The target is a heavy metal-associated domain protein from Peptostreptococcaceae.

Target sequence: MKRKLSIEGMKCSHCVGNLTDVLTEDIEGVEVLEVNLDGKYAIVDMDDSVDIDKVKALIEDLGFNLIGVE

Starting nanobody sequence: QVQLVESGGALVQPGGSLRLSCAASGFNFIVPASRWYRQAPGKEREWVATIKMRRGTTAYEDSVKGRFTISRDDARNTVYLQMNSLKPEDTAVYYCAKLVLDLDTYTAYLSWGQGTQVTVSS

This is the structural model for those sequences.
Amino acid sequence: MKRKLSIEGMKCSHCVGNLTDVLTEDIEGVEVLEVNLDGKYAIVDMDDSVDIDKVKALIEDLGFNLIGVE
Amino acid sequence: QVQLVESGGALVQPGGSLRLSCAASGFNFIVPASRWYRQAPGKEREWVATIKMRRGTTAYEDSVKGRFTISRDDARNTVYLQMNSLKPEDTAVYYCAKLVLDLDTYTAYLSWGQGTQVTVSS
């Protein structure tokens, strides 16, 4: 299922790399399709079994905030 | 712009083997993940395998587990798909997709190759 994650706190260029790496490497069932710093979002393909609270926790561990999921 | 080139597709008999390659070229990028997809005539494109480049973690679609192996050569920016015990059902155009982080624009996106034809026929 394709989801748009709205993310606050990505303030610098390396933030996109960190977010991309964490979403790619540290959670199963999530495939990154796009990350955009200026747009403050990531587009992911997410298995139905993925716990969104785990995704939120990973993002918040980086110092960002997950503020929306569409 | 990052360009992807697949190669290695061929006609092979059932039970045979092929190795596909996908090389990336361009400037100022990294590839956190690479994937193989396939599309049989009249069907939707389906995921086949993924390799995550930092840890080397792999995942496979159930119908290819134990027969296909995804691997990498970091020095050549190349990912491989070793396909063993090929069946007629494996006939498809195989596409490489790489998650590309563009270090000039700080965006991540999927880049796609043009595809390579694999035909398994007796």

Every structure and binding outcome here is predicted by a model, not measured.

## Step 1: R35→G

Q: The template, meaning the best design so far, begins as the starting nanobody. Its R35, in CDR1, lies against target E31, forms a salt bridge with it and hydrogen-bonds to the backbone of target V32. What does R35→G do?

A: The modelled interface deteriorates sharply, and the variant has no dependable placement on the target. Glycine has no side chain, so losing both the charge pair and the hydrogen bond is the likely cause. R35 stays.

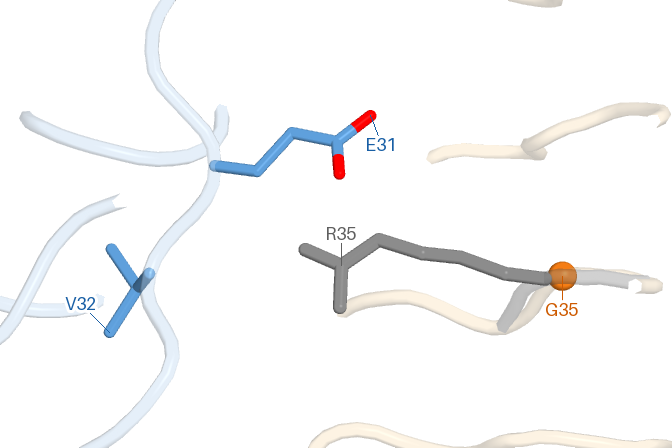
R35→G laid onto the template's pose, with the old side chain in gray, the new residue in orange and target E31 and V32 in blue. Each close-up shows one of several predicted models, with close polar atoms joined by dashes; the discussion ignores those that don't recur across predictions.

## Step 2: K52→R

Q: Binder K52, in CDR2, rests against target T24 and hydrogen-bonds to its backbone. How does K52→R fare?

A: The modelled interaction is about as strong as before, and the template keeps K52. Arginine preserves both contacts and adds a salt bridge to target E31. An extra charge pair need not help, perhaps because binder R35 already pairs with that glutamate.

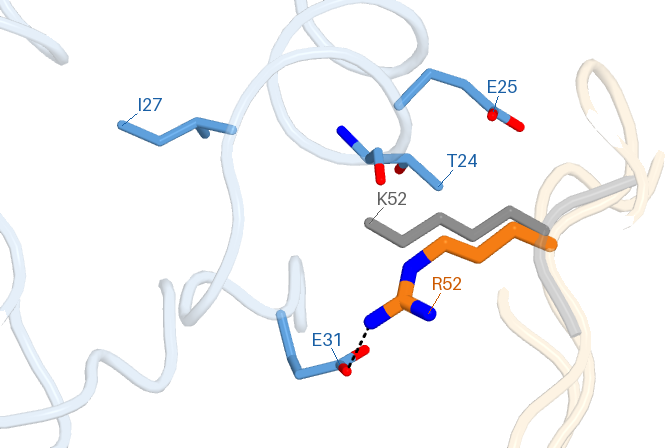
K52→R with target T24, E25, I27 and E31.

## Step 3: L99→F

Q: In CDR3, binder L99 sits against target V32. What follows from L99→F?

A: The variant is far less likely to bind, by the model, and is set aside. No convincing bound arrangement emerges. Both residues are hydrophobic, which suggests a problem of shape: a rigid ring may not fit where leucine does.

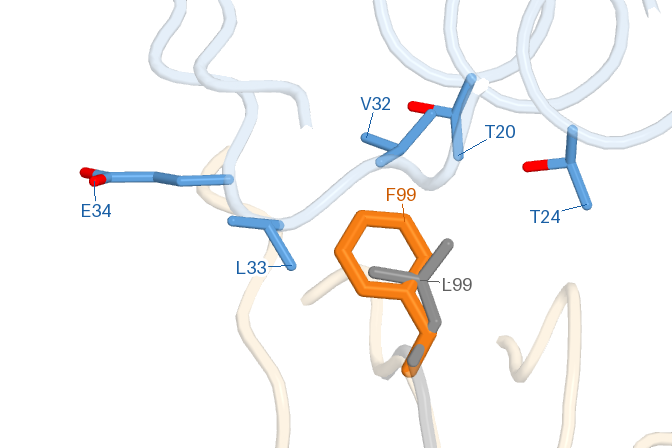
L99→F with target T20, T24, V32, L33 and E34.

## Step 4: P32→L

Q: Binder P32, in CDR1, contacts target T20 on a helix. What is the effect of P32→L?

A: The modelled interface is essentially unchanged, so P32 remains. Leucine meets the same threonine, and binder A108 now touches it too. The new side chain reaches no further target residue, which may be why it adds so little.

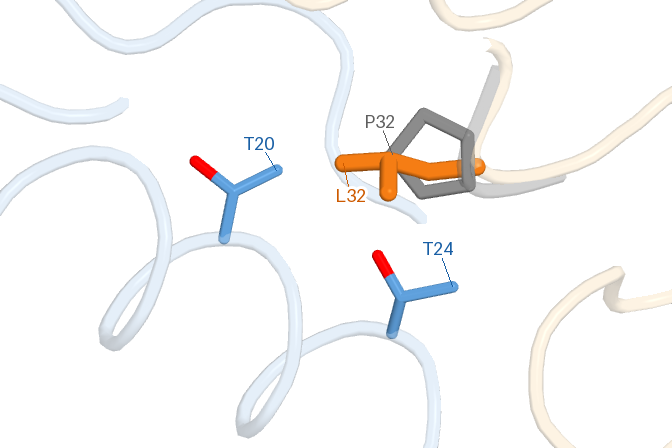
P32→L beside target T20 and T24.

## Step 5: R35→W

Q: Binder R35 pairs with target E31 and hydrogen-bonds to the backbone of target V32. What happens with R35→W?

A: The modelled interaction gets weaker, and the substitution is dropped. The model cannot place this variant with confidence. Tryptophan offers bulk without a positive charge, so size alone does not seem to replace arginine in this template.

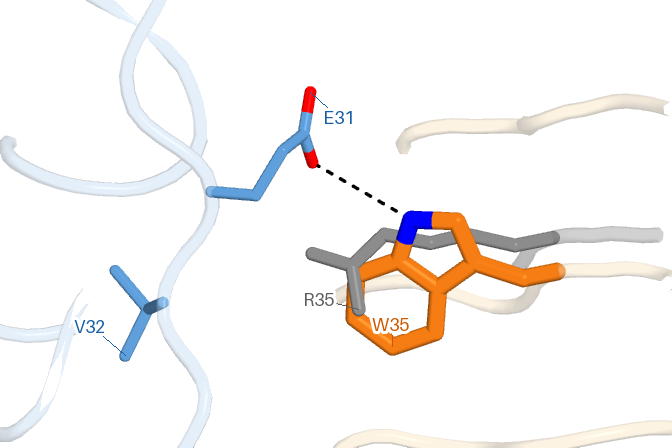
R35→W beside target E31 and V32.

## Step 6: R55→N

Q: Binder R55, in CDR2, lies along target E25 and makes a salt bridge with target D26. How does R55→N compare?

A: By the model, the variant is less likely to bind, and R55 is retained. The bound position becomes uncertain. Asparagine is short and neutral, so it probably lacks both the reach and the charge to engage this acidic pair.

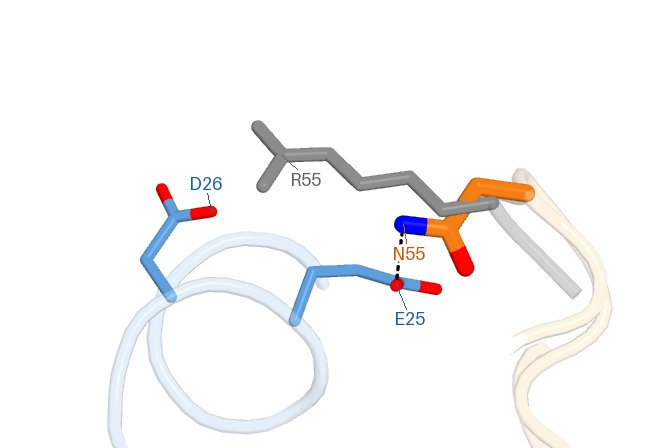
R55→N with target E25 and D26.

## Step 7: K52→V

Q: Binder K52 touches target T24 and donates a hydrogen bond to its backbone. What comes of K52→V?

A: A much weaker modelled interaction results, leaving the template as it is. No reliable complex is predicted. Valine's short, branched side chain cannot donate a hydrogen bond, whereas lysine and arginine both deliver one to that backbone, a plausible reason for the difference.

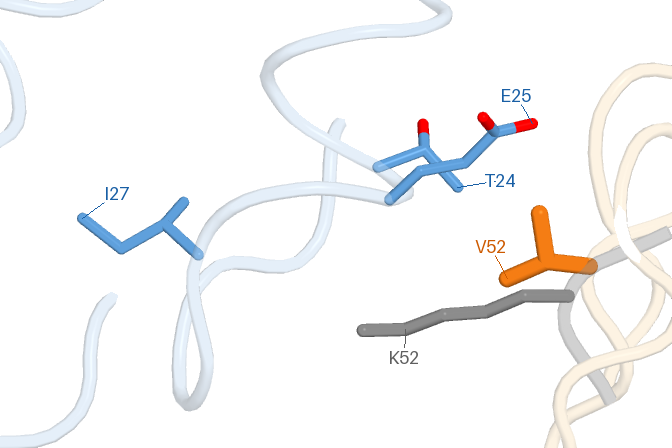
K52→V with target T24, E25 and I27.

## Step 8: A33→V

Q: Binder A33, in CDR1, only grazes target T24. What does A33→V bring?

A: The variant is about as likely to bind, by the model, and A33 stays. Valine settles against target T24, while binder L101 gains contact with target V16 and binder Y106 with target L37. More contacts do not automatically make a better design.

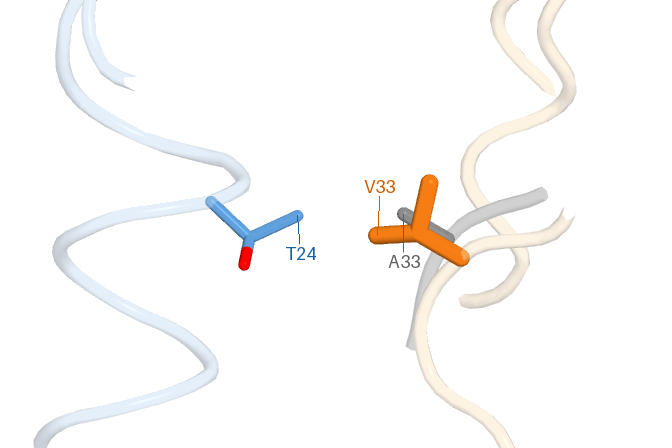
A33→V next to target T24.

## Step 9: R55→K

Q: Binder R55 contacts target E25 and pairs with target D26. Where does R55→K leave the design?

A: The modelled interface holds steady, and the template keeps R55. Lysine maintains both contacts, and its backbone hydrogen-bonds to target E25. Set beside the asparagine result, this suggests that a long, positive side chain matters more here than arginine's particular shape.

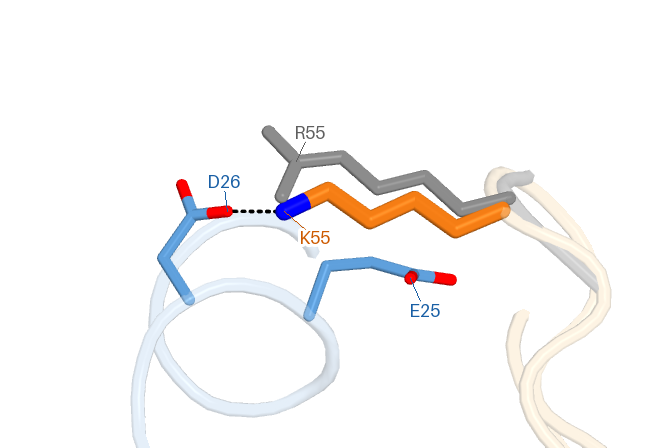
R55→K beside target E25 and D26.

## Step 10: K52→N

Q: Binder K52 reaches the backbone of target T24 and leans on that residue. How does the model respond to K52→N?

A: The modelled interface deteriorates greatly, so K52 remains. The variant finds no settled position. Asparagine can donate hydrogen bonds, yet it fares badly as valine does, so polarity seems insufficient. Length, positive charge or both are probably needed.

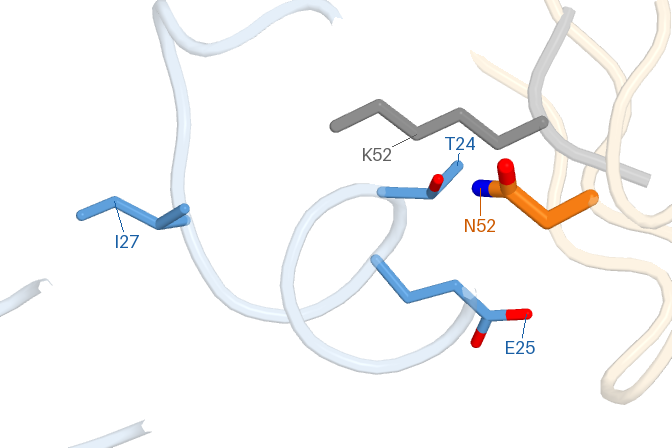
K52→N near target T24, E25 and I27.

## Step 11: T58→I

Q: Binder T58, in CDR2, has no consistent contact with the target. What does T58→I do?

A: The modelled interface improves, and this variant becomes the template. Isoleucine makes no lasting contact with the target either, so the contacts do not explain the gain. An effect on the shape of CDR2 is possible, but that is conjecture.

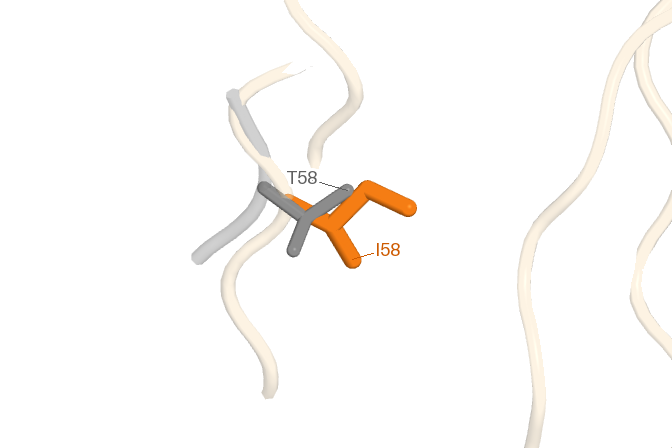
T58→I, with no target residue near enough to be drawn.

## Step 12: A108→M

Q: Binder A108, in CDR3, nestles against V35 on a target strand, and their backbones share a hydrogen bond. What is the result of A108→M?

A: The design becomes much less likely to bind, by the model, and A108 is kept. Its placement on the target is unresolved. Backbone pairing holds two chains close together, so methionine may be too large to fit without pushing them apart.

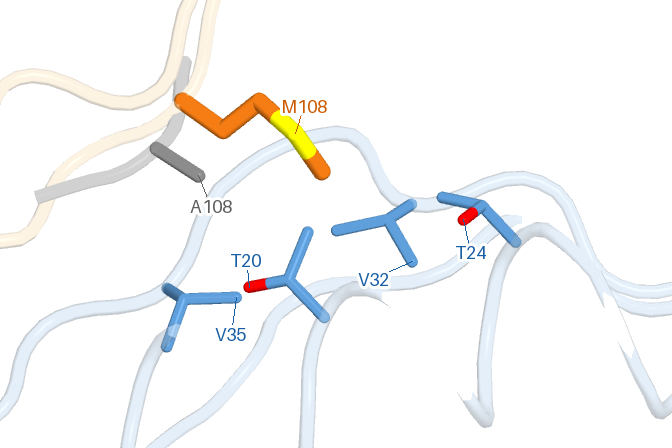
A108→M with target T20, T24, V32 and V35.

## Step 13: R35→G

Q: In the template carrying I58, binder R35 still touches target E31 and forms a salt bridge with it. What does R35→G do in this setting?

A: The modelled interaction weakens, though less severely than in step 1, and R35 stays. Glycine makes no stable target contact, and the backbone hydrogen bond that binder R55 makes to target E25 in this template disappears. The missing charge pair again seems a likely contributor.

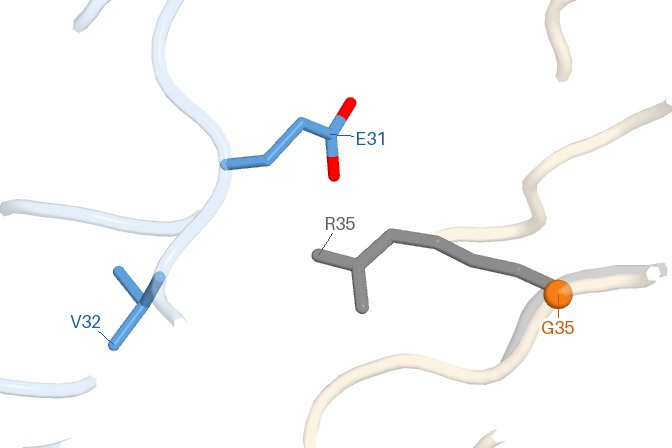
R35→G with target E31 and V32.

## Step 14: A33→L

Q: Binder A33 makes only glancing contact with target T24. How does A33→L turn out?

A: The modelled interface deteriorates, and the substitution is discarded. Leucine presses against target T24 and binder Y106 reaches target L37, but binder R55 loses its backbone hydrogen bond to target E25. Since valine is tolerated in the earlier template, the larger leucine may exceed the available room and nudge CDR2.

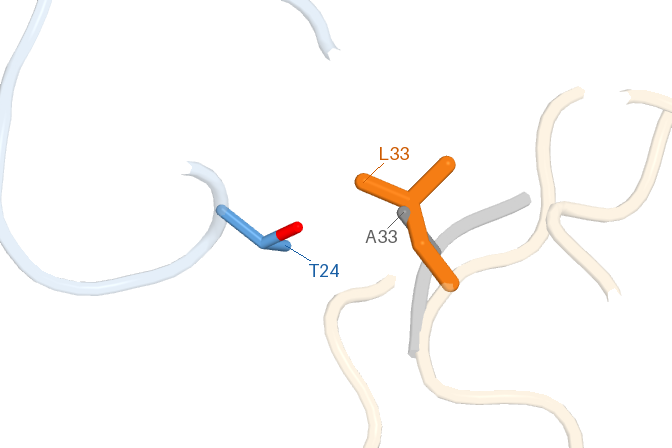
A33→L next to target T24.

## Step 15: R54→I/L110→F

Q: Binder R54, in CDR2, forms salt bridges with target D21 and D26, lies against target D21 and E25, and hydrogen-bonds to that glutamate through its own backbone. Binder L110, in CDR3, pairs backbones with target L33. What follows from R54→I/L110→F?

A: The modelled interaction gets far weaker, and neither substitution is carried forward. The model gives no trustworthy arrangement of the two proteins. Removing a positive charge from an acidic patch is a plausible cause, but the new ring could also disturb the backbone pairing. Their effects cannot be separated.

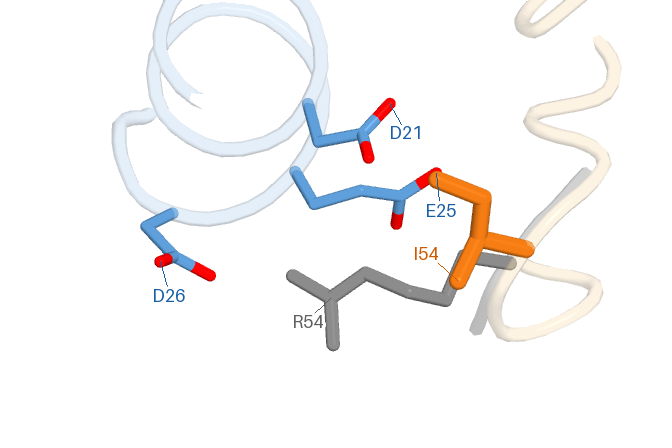
R54→I with target D21, E25 and D26.

## Step 16: P32→F/T107→N

Q: In this template, binder P32 only brushes target T20, T24 and E25. Binder T107, in CDR3, skims target V16, V35 and N36. What happens with P32→F/T107→N?

A: The variant is more likely to bind, by the model, and both substitutions enter the template. F32 lies across G17, T20 and D21 of the target helix, where glycine's lack of a side chain may leave room for a ring. N107 touches target N36 and hydrogen-bonds to the backbone of target L37, while binder L101 gains contact with target V16. Either substitution, or both, could account for the gain.

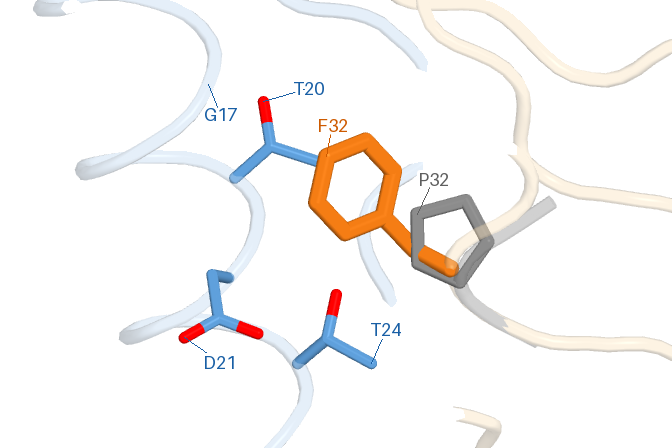
P32→F with target G17, T20, D21 and T24.

## Step 17: Y106→R

Q: Binder Y106, in CDR3, rests on target S13. How does Y106→R fare?

A: The modelled interaction gets much stronger, and R106 joins the template. Arginine touches both S13 and L37 of the target, and the backbone of binder M53 gains a hydrogen bond to target E25. A flexible, positive side chain may suit this spot near target D38, although no salt bridge is seen. Touching target L37 is unlikely to be the whole explanation, since tyrosine does so in steps 8 and 14 without an overall gain.

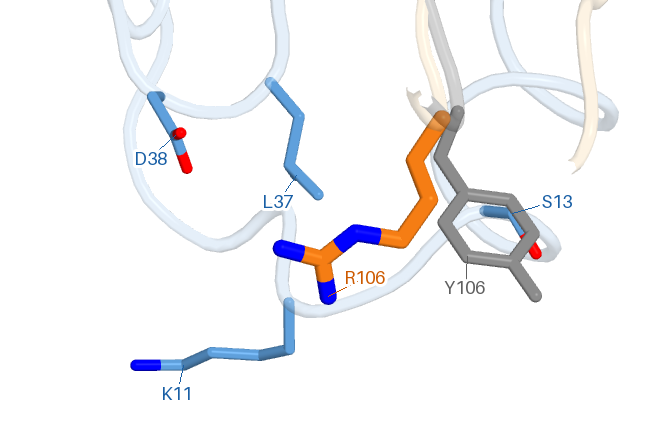
Y106→R with target K11, S13, L37 and D38.

## Step 18: R35→N

Q: Binder R35 continues to lie against target E31 and form a salt bridge with it. What is the effect of R35→N?

A: The modelled interaction stays about level, and the template keeps R35. Asparagine has no persistent target contact, and binder L110 stops resting against target L33. The contacts do not explain this tolerance. The interface may now depend less on the salt bridge, or asparagine may suit the position better than glycine and tryptophan, which are tried only in earlier templates.

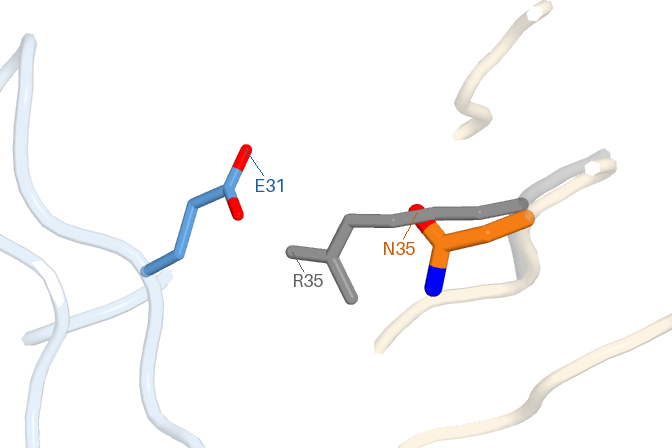
R35→N beside target E31.

## The resulting design

The best design overall comes from step 17 and carries P32→F/T58→I/Y106→R/T107→N. By the model, it is far more likely to bind than the starting nanobody.

Final sequence: QVQLVESGGALVQPGGSLRLSCAASGFNFIVFASRWYRQAPGKEREWVATIKMRRGTIAYEDSVKGRFTISRDDARNTVYLQMNSLKPEDTAVYYCAKLVLDLDTRNAYLSWGQGTQVTVSS

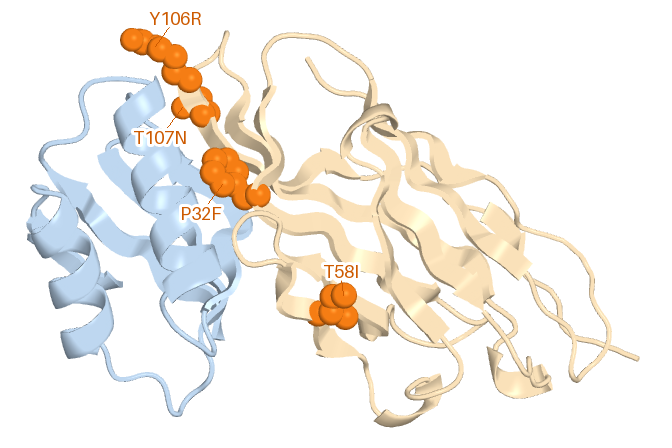
The whole final complex, with the target in pale blue, the binder in pale orange and the side chains that differ from the start as orange spheres.

## What this target wants

The predictions favor long, positive side chains in CDR2, facing the acidic end of the target helix. Binder K52 hydrogen-bonds to the backbone of target T24, while binder R54 and R55 engage target D21, E25 and D26. Lysine and arginine both serve at binder positions 52 and 55. Binder R35 and the framework residue Y37 meet target E31, although asparagine is tolerated at position 35 in the final design.

Along the target strand, the predictions favor nonpolar side chains of modest size: binder L99 against target V32, a small A108 pairing backbones with target V35, and L110 against target L33. They also favor binder R106 beside target S13 and L37, I58 without steady target contact, and the combination of an aromatic F32 on the helix with a polar N107 at target N36 and L37.

The substitutions to avoid, by the model, are short neutral residues at binder positions 52 and 55, glycine or tryptophan at 35, the pair R54→I/L110→F, and added bulk where room appears limited, as with leucine at 33, phenylalanine at 99 or methionine at 108.